The target is a JAB domain-containing protein from Azohydromonas.

Target sequence: MSYMDLCRLSAEQLEALVLDPPGPGCELKGSDPGLLRLLPCGDAERSSRLRQVLCAAHELLVRVAHQSVVGRQLLDEPARVRTFLRVHFTGSDRLTLLVVFLDSRMRVIAAENMFAGSTCQLTVYAREVVKRALELGCVAVFTAHNRPGSDDTTPAAGEVQGIHTVRAALARVDIQVLEHYVVAGMEVVSISQPALP

Starting antibody Fv, with heavy chain (HC) and light chain (LC) each numbered sequentially: VH: EVQLVESGGGLVQPGGSLRLSCAASGLTFKYSIMSWVRQAPGKGLEWVSVFQKGFPPNNADSVKGRFTISRDNSKNTLYLQMNSLRAEDTAVYYCAREGDSDGLDVWGQGTTVTVSS VL: DIQMTQSPSSLSASVGDRVTITCRASQSIESRLNWYQQKPGKAPKLLIYAASTLQSGVPSRFSGSGSGTDFTLTISSLQPEDFAIYYCQESFEVNRKPTFGPGTKVDIK

Backbone model:
């Protein structure tokens, strides 16, 4: 059984998987398994091939969405922010923190998942956020996290604590978190100053 | 459709005050760089003031201490408070936004300020 | 403060002519130079940003070049609608005094 890590593939390699997918029995790693739960149960060759194509296509879609926002003043396009965040978190079954790094003109430099949790708690490593912000030379960020399996955009206490930890860490190097978004179901809500529940 | 519409211009005596408004439609400019640019009759473009969230406002030396730029995000509106007006402040005043390009890619139609006795 | 100059201050040209306008900054601004066109009674229109990048919707006969302190706007084949005043503008640092050049008037010969 051959193994592919979709996160390590180039865009060209992912396109090749969509256009000429490998045979059945090739396992995929690094794709979000939540997307695959939408497929019917059953272990036919067709179902395995469909799964491979959908996982590769989803990874390409996420990369296209990221590339479509680089260089834009995204925070001043609220509909585009909502679309971008919906695409980014579609099919994700882990609580994940996204950090979007901004330059001095508030244009997107990069958008990166920094942390993942397994429940209602967001684990944050402040050093990694600060390190990445300094490497990119950003002057501000906005952040977002999902609430998998929930339609409620009200963050739990552990989620709020994770958000505050990120804000505090970046503030020490004069980097402001301009907005924070919560993505739950189809809803995207801004919570610029989240309150503790 | 993105539009900027200036208002509040008019005739004012030297030493007077006036507040210009720039209302945006079809865009949110909470984080965009916004500028006021003026043009005296028969003259070139002169930058007046610039605003960006997270930075101190900045004014041209010719208006420093007299003009104040501000923004009201709830009204999606940029303001220029002009005090101690002088004859040389007579001009068409434009508001403009810097978007995804390095330049001012959206301009209003301008509002005329005339300072005379 | 950065001072901007333009040369020539005015020119006369015929439809079809190649027109070249220069702009000079008093210090290096890298490629942070924008070009605008202004017709009488109208607001300026962005033509070129980042010295050489053509703004969306601007005809390809317009082009920009240069870096550092010396910049050029070229109109490869002048059209009747191109008779206007052209301004350069530096945008070197964010939220700082961006300076316009004095303008170059392009008239019908």
């Amino acid at each position: 059984m051959s193994y592919m890590d979709l996160c390590r593939l180039s865009a060209e390699q992912l396109e090749a998987l969509v256009l000429d997918p490998p045979g059945p029995g090739c396992e995929l790693k690094g794709s979000d398994p939540g997307l695959l739960r939408l497929l019917p149960c059953g272990d036919a060759e067709r179902s395995s091939r469909l799964r491979q194509v959908l996982c590769a296509a989803h990874e390409l879609l996420v990369r296209v969405a990221h590339q479509s926002v680089v260089g834009r003043q995204l925070l001043d396009e609220p509909a585009r922010v909502r679309t971008f965040l919906r695409v980014h978190f579609t099919g994700s079954d882990r609580l994940t923190l996204l950090v979007v790094f901004l330059d001095s003109r508030m244009r997107v430099i990069a958008a990166e998942n920094m942390f993942a949790g397994s429940t209602c708690q967001l684990t944050v490593y402040a050093r990694e956020v600060v390190k990445r912000a300094l490497e990119l030379g950003c002057v501000a960020v906005f952040t977002a996290h999902n609430r998998p399996g929930s339609d409620d955009t009200t963050p739990a206490a552990g989620e709020v604590q994770g958000i505050h930890t990120v804000r505090a860490a970046l503030a020490r190097v004069d980097i402001q978190v301009l907005e924070h978004y919560v993505v739950a179901g189809m809803e995207v809500v801004s919570i610029s100053q989240p309150a503790l529940p | 459709e993105v539009q900027l519409v200036e208002s509040g211009g008019g005739l004012v005596q030297p030493g007077g005050s006036l507040r210009l408004s720039c209302a945006a439609s079809g865009l949110t400019f909470k984080y965009s760089i916004m500028s006021w640019v003026r043009q005296a009759p028969g003259k070139g473009l002169e930058w007046v003031s610039v605003f960006q969230k997270g930075f101190p406002p900045n004014n041209a030396d010719s208006v420093k201490g007299r003009f104040t730029i501000s923004r009201d995000n709830s009204k999606n509106t940029l303001y220029l408070q002009m005090n101690s007006l002088r004859a040389e402040d007579t001009a068409v005043y434009y508001c403009a936004r810097e978007g995804d390009s390095d330049g001012l890619d959206v301009w209003g139609q301008g509002t005329t300020v005339t300072v005379s006795s | 403060d950065i001072q901007m100059t333009q040369s020539p201050s005015s020119l006369s040209a015929s439809v079809g002519d190649r027109v070249t306008i220069t702009c000079r900054a008093s210090q290096s601004i890298e490629s942070r130079l924008n070009w605008y066109q202004q017709k009488p009674g109208k607001a300026p229109k962005l033509l070129i940003y980042a010295a050489s990048t053509l703004q969306s919707g601007v005809p390809s006969r317009f082009s920009g070049s240069g870096s550092g302190t010396d910049f050029t706007l070229t109109i490869s084949s002048l059209q009747p609608e191109d008779f206007a005043i052209y301004y350069c503008q530096e945008s070197f640092e964010v939220n700082r005094k961006p300076t316009f050049g004095p303008g170059t008037k392009v008239d019908i010969k």

All structures and effects described here are computational predictions, evaluated at the binding interface, rather than measurements.

Design 1 combines HC Y31W, F55Y and D102F, and predicted affinity decreases sharply. In the starting design, HC Y31 lies against target L75, M106, L178 and E179 and hydrogen-bonds to E179 and the L178 backbone, while HC D102 forms a salt bridge with target R107. HC F55 has no stable contact. The variant cannot be placed reliably on the target, so the missing hydroxyl and negative charge are only plausible causes.

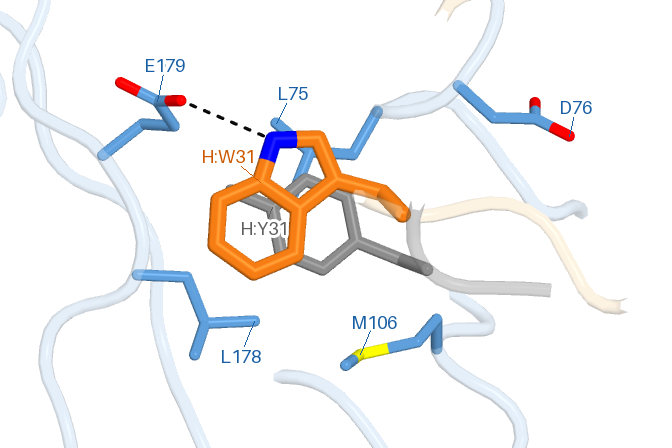
HC Y31W, with the old side chain in gray, the new one in orange and target L75, D76, M106, L178 and E179 in blue. These views use one predicted model apiece and draw its polar contacts as dashes; the text follows the consensus of the predictions, so the two can differ.

Design 2, with HC G99Q and S101R, is expected to be a much weaker binder than the starting design. The HC G99 backbone originally hydrogen-bonds to target Q73, and HC S101 grazes target R107. No dependable bound structure emerges, but glutamine may crowd the loop, and arginine may be repelled by target R107.

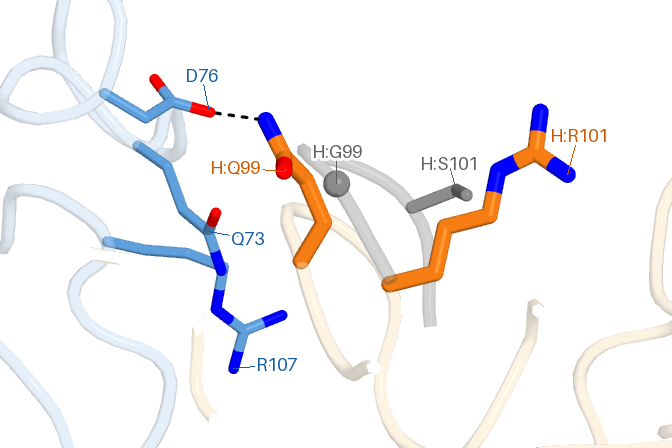
HC G99Q and S101R with target Q73, D76 and R107.

Design 3 pairs HC T28N with LC R96F, and predicted binding is improved. HC T28 rests against target D76 and P78, whereas asparagine keeps the D76 contact and adds a backbone-to-backbone hydrogen bond with it. LC R96 has no stable contact, but phenylalanine lies against target R105, and losing a positive charge there may also help. Elsewhere, HC V2 meets target E77, HC L27 meets target D76, and HC R97 forms a salt bridge with that aspartate. Hydrogen bonds from the HC K30 and Y31 backbones to target D76, and from HC S32 to target Q73, are lost. Both substitutions, whose effects cannot be separated, enter the working design.

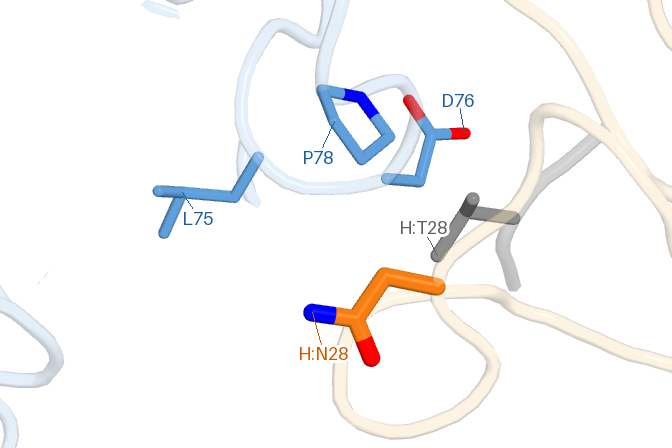
HC T28N with target L75, D76 and P78.

Design 4 adds HC S32L, F55H and G99R, and the predicted effect is strongly negative. In the working design, HC S32 and F55 only brush target D76 and S104, respectively, and the HC G99 backbone hydrogen-bonds to target R107. The new complex is too uncertain to assign contacts. As in design 2, a large side chain at HC 99 may not fit, though the other substitutions could contribute.

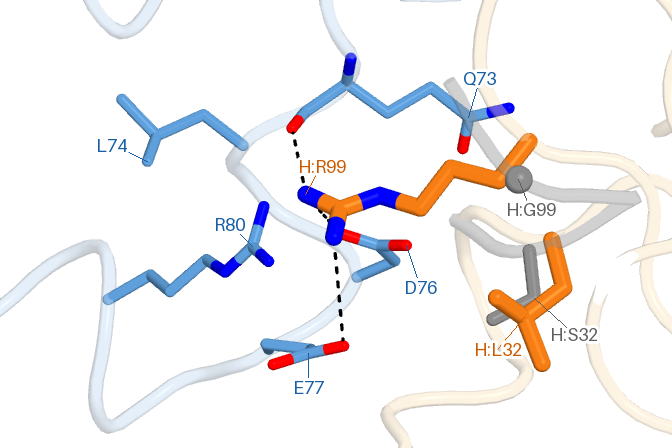
HC G99R and S32L with target Q73, L74, D76, E77 and R80.

In design 5, HC G26A and F55Y are predicted to improve binding. Before and after, HC 26 lightly touches target D76, E77 and P78, and HC 55 lightly touches target S104, so the contacts do not explain the gain. Both substitutions are carried into the working design.

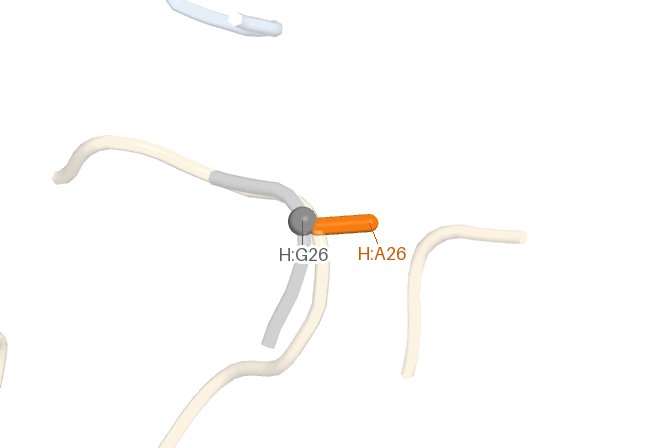
HC G26A, with no target residue close enough to be drawn.

Design 6 introduces HC Y31M and LC F96Q, and predicted binding is reduced. Methionine preserves the packing against target L75, D76, L178 and E179 and also reaches F142, but it loses the tyrosine's hydrogen bonds. LC Q96 gives up the contact with target R105. HC N28 trades its contact with target P78 for a hydrogen bond to E179, and HC D102 settles against target R105. These gains apparently do not make up for replacing the aromatic residues.

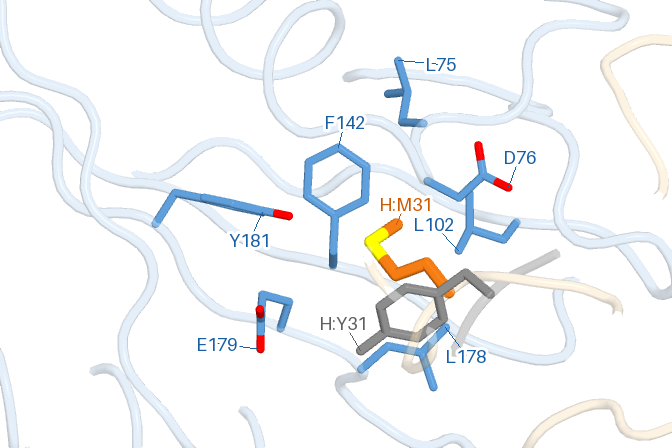
HC Y31M with target L75, D76, L102, F142, L178, E179 and Y181.

With HC F29L and LC S91Y, design 7 leaves predicted binding essentially unchanged. HC 29 has no stable target contact in either form. The LC S91 backbone hydrogen bond to target R105 disappears, as does a salt bridge between HC E98 and target R107. However, LC R32 no longer sits near the like charge of target R105, which may offset those losses. The working design is retained.

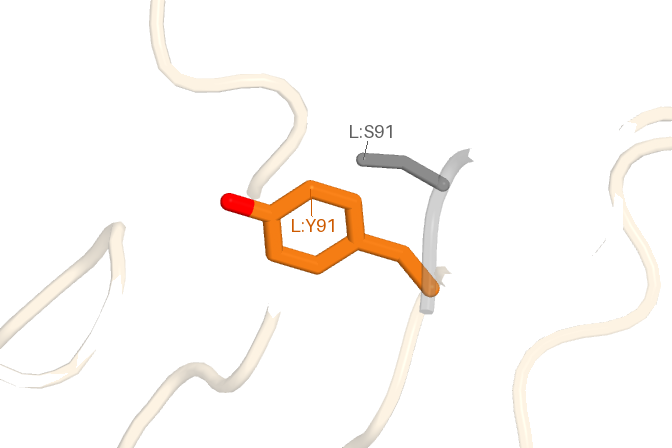
LC S91Y, with no target residue near enough to show.

Design 8 carries HC S32I and LC F96H, and predicted affinity decreases steeply. The replaced serine skims target D76, and the replaced phenylalanine lies against target R105. The variant has no reliable binding geometry. Together with design 4, this suggests that bulky hydrophobic residues fit poorly at HC 32, although neither design isolates that position.

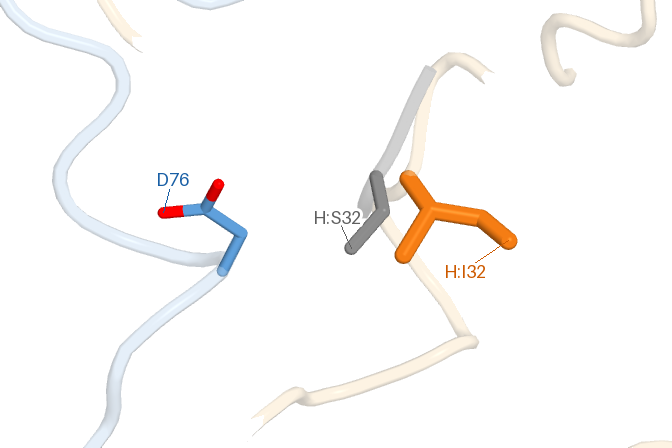
HC S32I with target D76.

Design 9 combines the reversion HC A26G with HC L104F and is expected to be a weaker binder. HC 26 keeps its marginal contact with target D76, E77 and P78, and neither residue at HC 104 steadily engages the target. The contacts offer no explanation, but glycine may make the first HC binding loop more flexible.

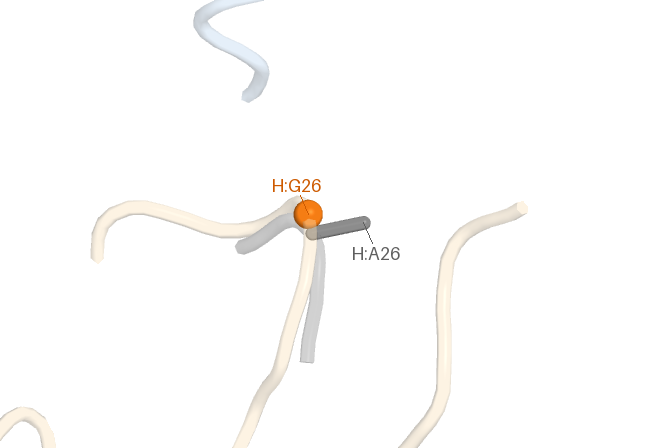
HC A26G, with no target residue within drawing range.

For design 10, HC N28Y with LC F96L, the predicted effect is negative. Tyrosine keeps the backbone hydrogen bond to target D76 and the contact with P78, but no longer packs against D76. It reaches target Q193 and L196 and hydrogen-bonds to the P194 backbone. LC L96 loses contact with target R105, and LC R32 is no longer close to that arginine. The lost packing may outweigh both the added contacts and the eased repulsion.

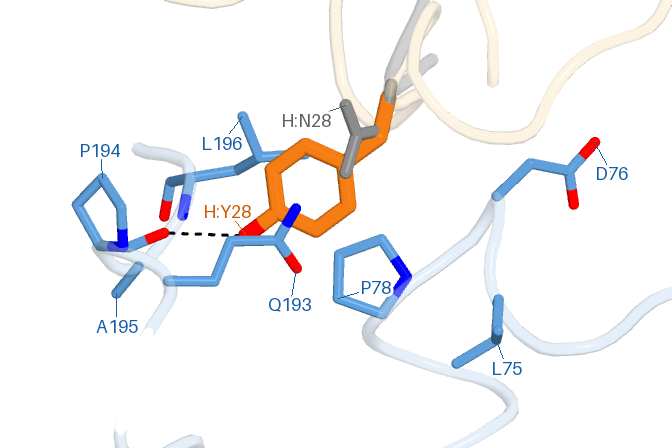
HC N28Y with target L75, D76, P78, Q193, P194, A195 and L196.

Design 11 contains HC F29L with LC T53S and P98A, and predicted affinity stays about the same. None of these positions makes a stable target contact before or after substitution, which is consistent with a neutral effect. None of the substitutions is kept.

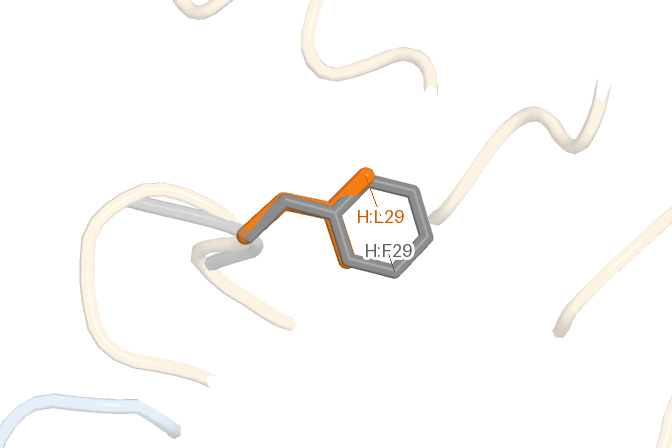
HC F29L, with no target residue close enough to appear.

In design 12, HC D100G, LC R32Y and LC F96L are predicted to impair binding severely. HC D100 lies against target R72, forms salt bridges with R72 and R80, and hydrogen-bonds to the Q73 backbone and, through its own backbone, to R107. Glycine offers only a backbone hydrogen bond to target R72, and the salt bridge from HC E98 to target R107 also breaks. LC Y32 removes a like charge near target R105 and grazes R107, while LC L96 here maintains contact with target R105. The lost charge pairing is therefore the likeliest cause.

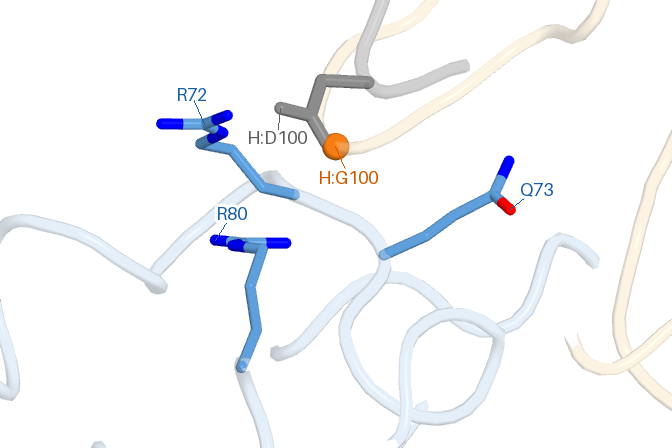
HC D100G with target R72, Q73 and R80.

Design 13 tests HC D100E and LC F96I, and predicted binding is reduced. Glutamate preserves the salt bridges with target R72 and R80 but not the hydrogen bonds to Q73 and R107. Isoleucine makes no stable contact with target R105. The shorter aspartate may suit this site better, although the missing LC ring could also account for the decline.

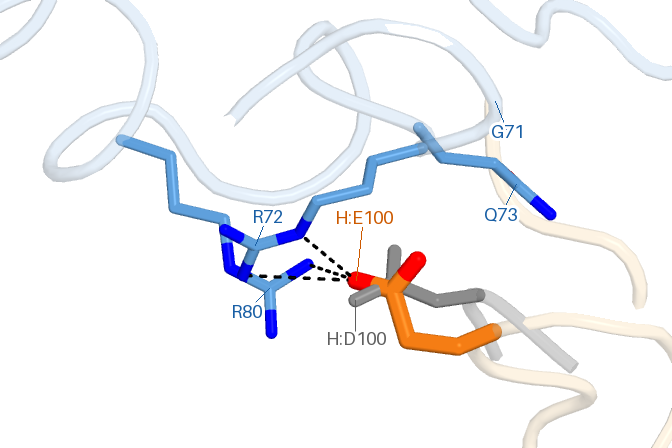
HC D100E with target G71, R72, Q73 and R80.

Design 14, with HC N28Y and LC E93Q, is expected to be a weaker binder. Tyrosine retains the backbone hydrogen bond and packing with target D76 but loses P78, and the additional contacts of design 10 do not recur. LC 93 only brushes target R105 in either form, but neutralizing it may weaken attraction to this positively charged patch.

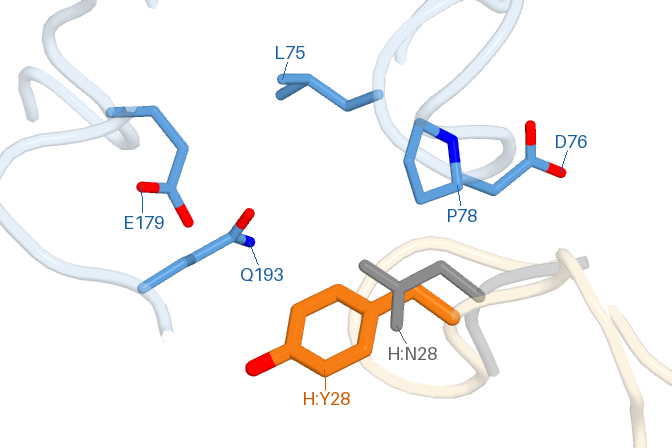
HC N28Y with target L75, D76, P78, E179 and Q193.

Design 15 introduces HC A26K and Y55Q, and the predicted effect is roughly neutral. Lysine, like alanine, only skims target D76, E77 and P78, while glutamine drops a marginal contact with target S104. Both positions appear peripheral enough to tolerate these substitutions, and the working design stands.

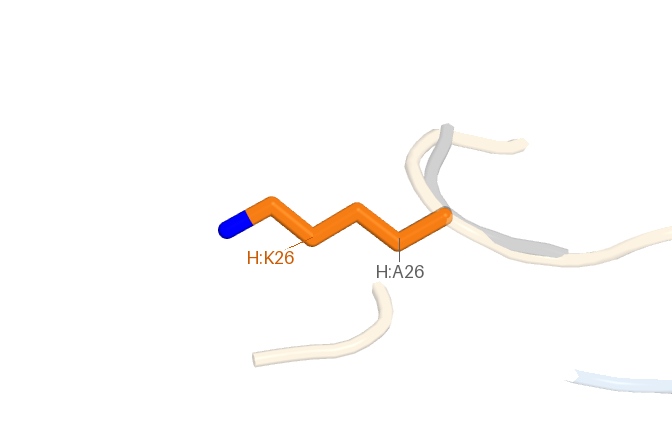
HC A26K, with no target residue near enough to be drawn.

Design 16 combines HC F29L, K53L and L104F, and predicted affinity increases. HC 29 and 104 still lack stable target contacts. HC K53 lightly touches target Q176 and L178, and leucine brushes only L178. The larger changes lie elsewhere: LC E93 now rests against target R105 and forms a salt bridge with R107, and LC R32 is no longer near target R105. Salt bridges from HC E98 to target R107 and from HC D100 to target R80 are lost. The gain may reflect an indirect adjustment of the loops and cannot be assigned to one substitution. All three are carried forward.

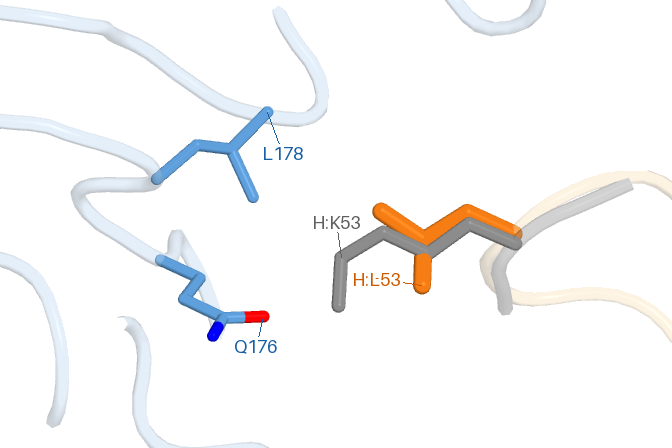
HC K53L with target Q176 and L178.

Design 16 is the best overall and is expected to be a much stronger binder than the starting design, although confidence in its modelled interface is moderate. It carries HC G26A, T28N, F29L, K53L, F55Y and L104F, together with LC R96F.

Final sequence: VH: EVQLVESGGGLVQPGGSLRLSCAASALNLKYSIMSWVRQAPGKGLEWVSVFQLGYPPNNADSVKGRFTISRDNSKNTLYLQMNSLRAEDTAVYYCAREGDSDGFDVWGQGTTVTVSS VL: DIQMTQSPSSLSASVGDRVTITCRASQSIESRLNWYQQKPGKAPKLLIYAASTLQSGVPSRFSGSGSGTDFTLTISSLQPEDFAIYYCQESFEVNFKPTFGPGTKVDIK

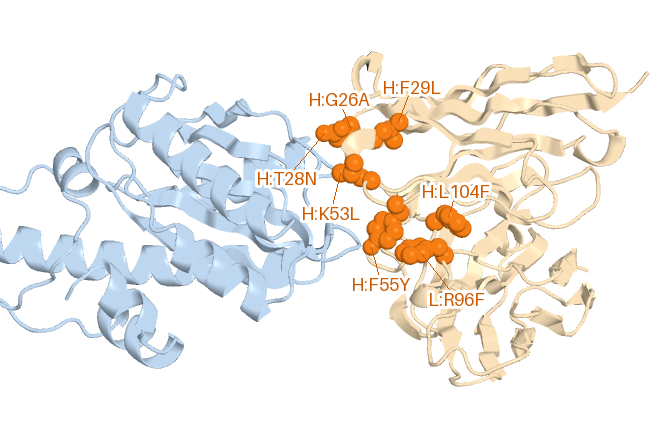
The whole final complex, with the target in pale blue, the binder in pale orange and side chains that differ from the start as orange spheres.

The predictions favor a binder that meets the target's arginines with acidic side chains. In the final model, HC D100 pairs with target R72, HC E98 with target R105, HC D102 with target R105 and R107, and LC E93 with target R107. The charges are reversed at target D76 and E77, which pair with HC R97. Around these salt bridges, the favored designs keep asparagine at HC 28 against target D76 and P78, and tyrosine at HC 31 for both packing and hydrogen bonding at target L178 and E179. Hydrophobic HC V2, L27 and I33 add packing, and HC Q52 hydrogen-bonds to the target S104 backbone. Phenylalanine also appears preferable at LC 96, though its packing against target R105 is not among the final model's main contacts.

The predictions disfavor designs that put bulky residues at HC 32 or 99, remove the negative charge at HC 100, HC 102 or LC 93, or lengthen HC D100 to glutamate. They also disfavor those with tyrosine at HC 28 or a replacement for HC Y31 or LC F96. Because every design changes several residues at once, each of these single-position preferences remains an inference.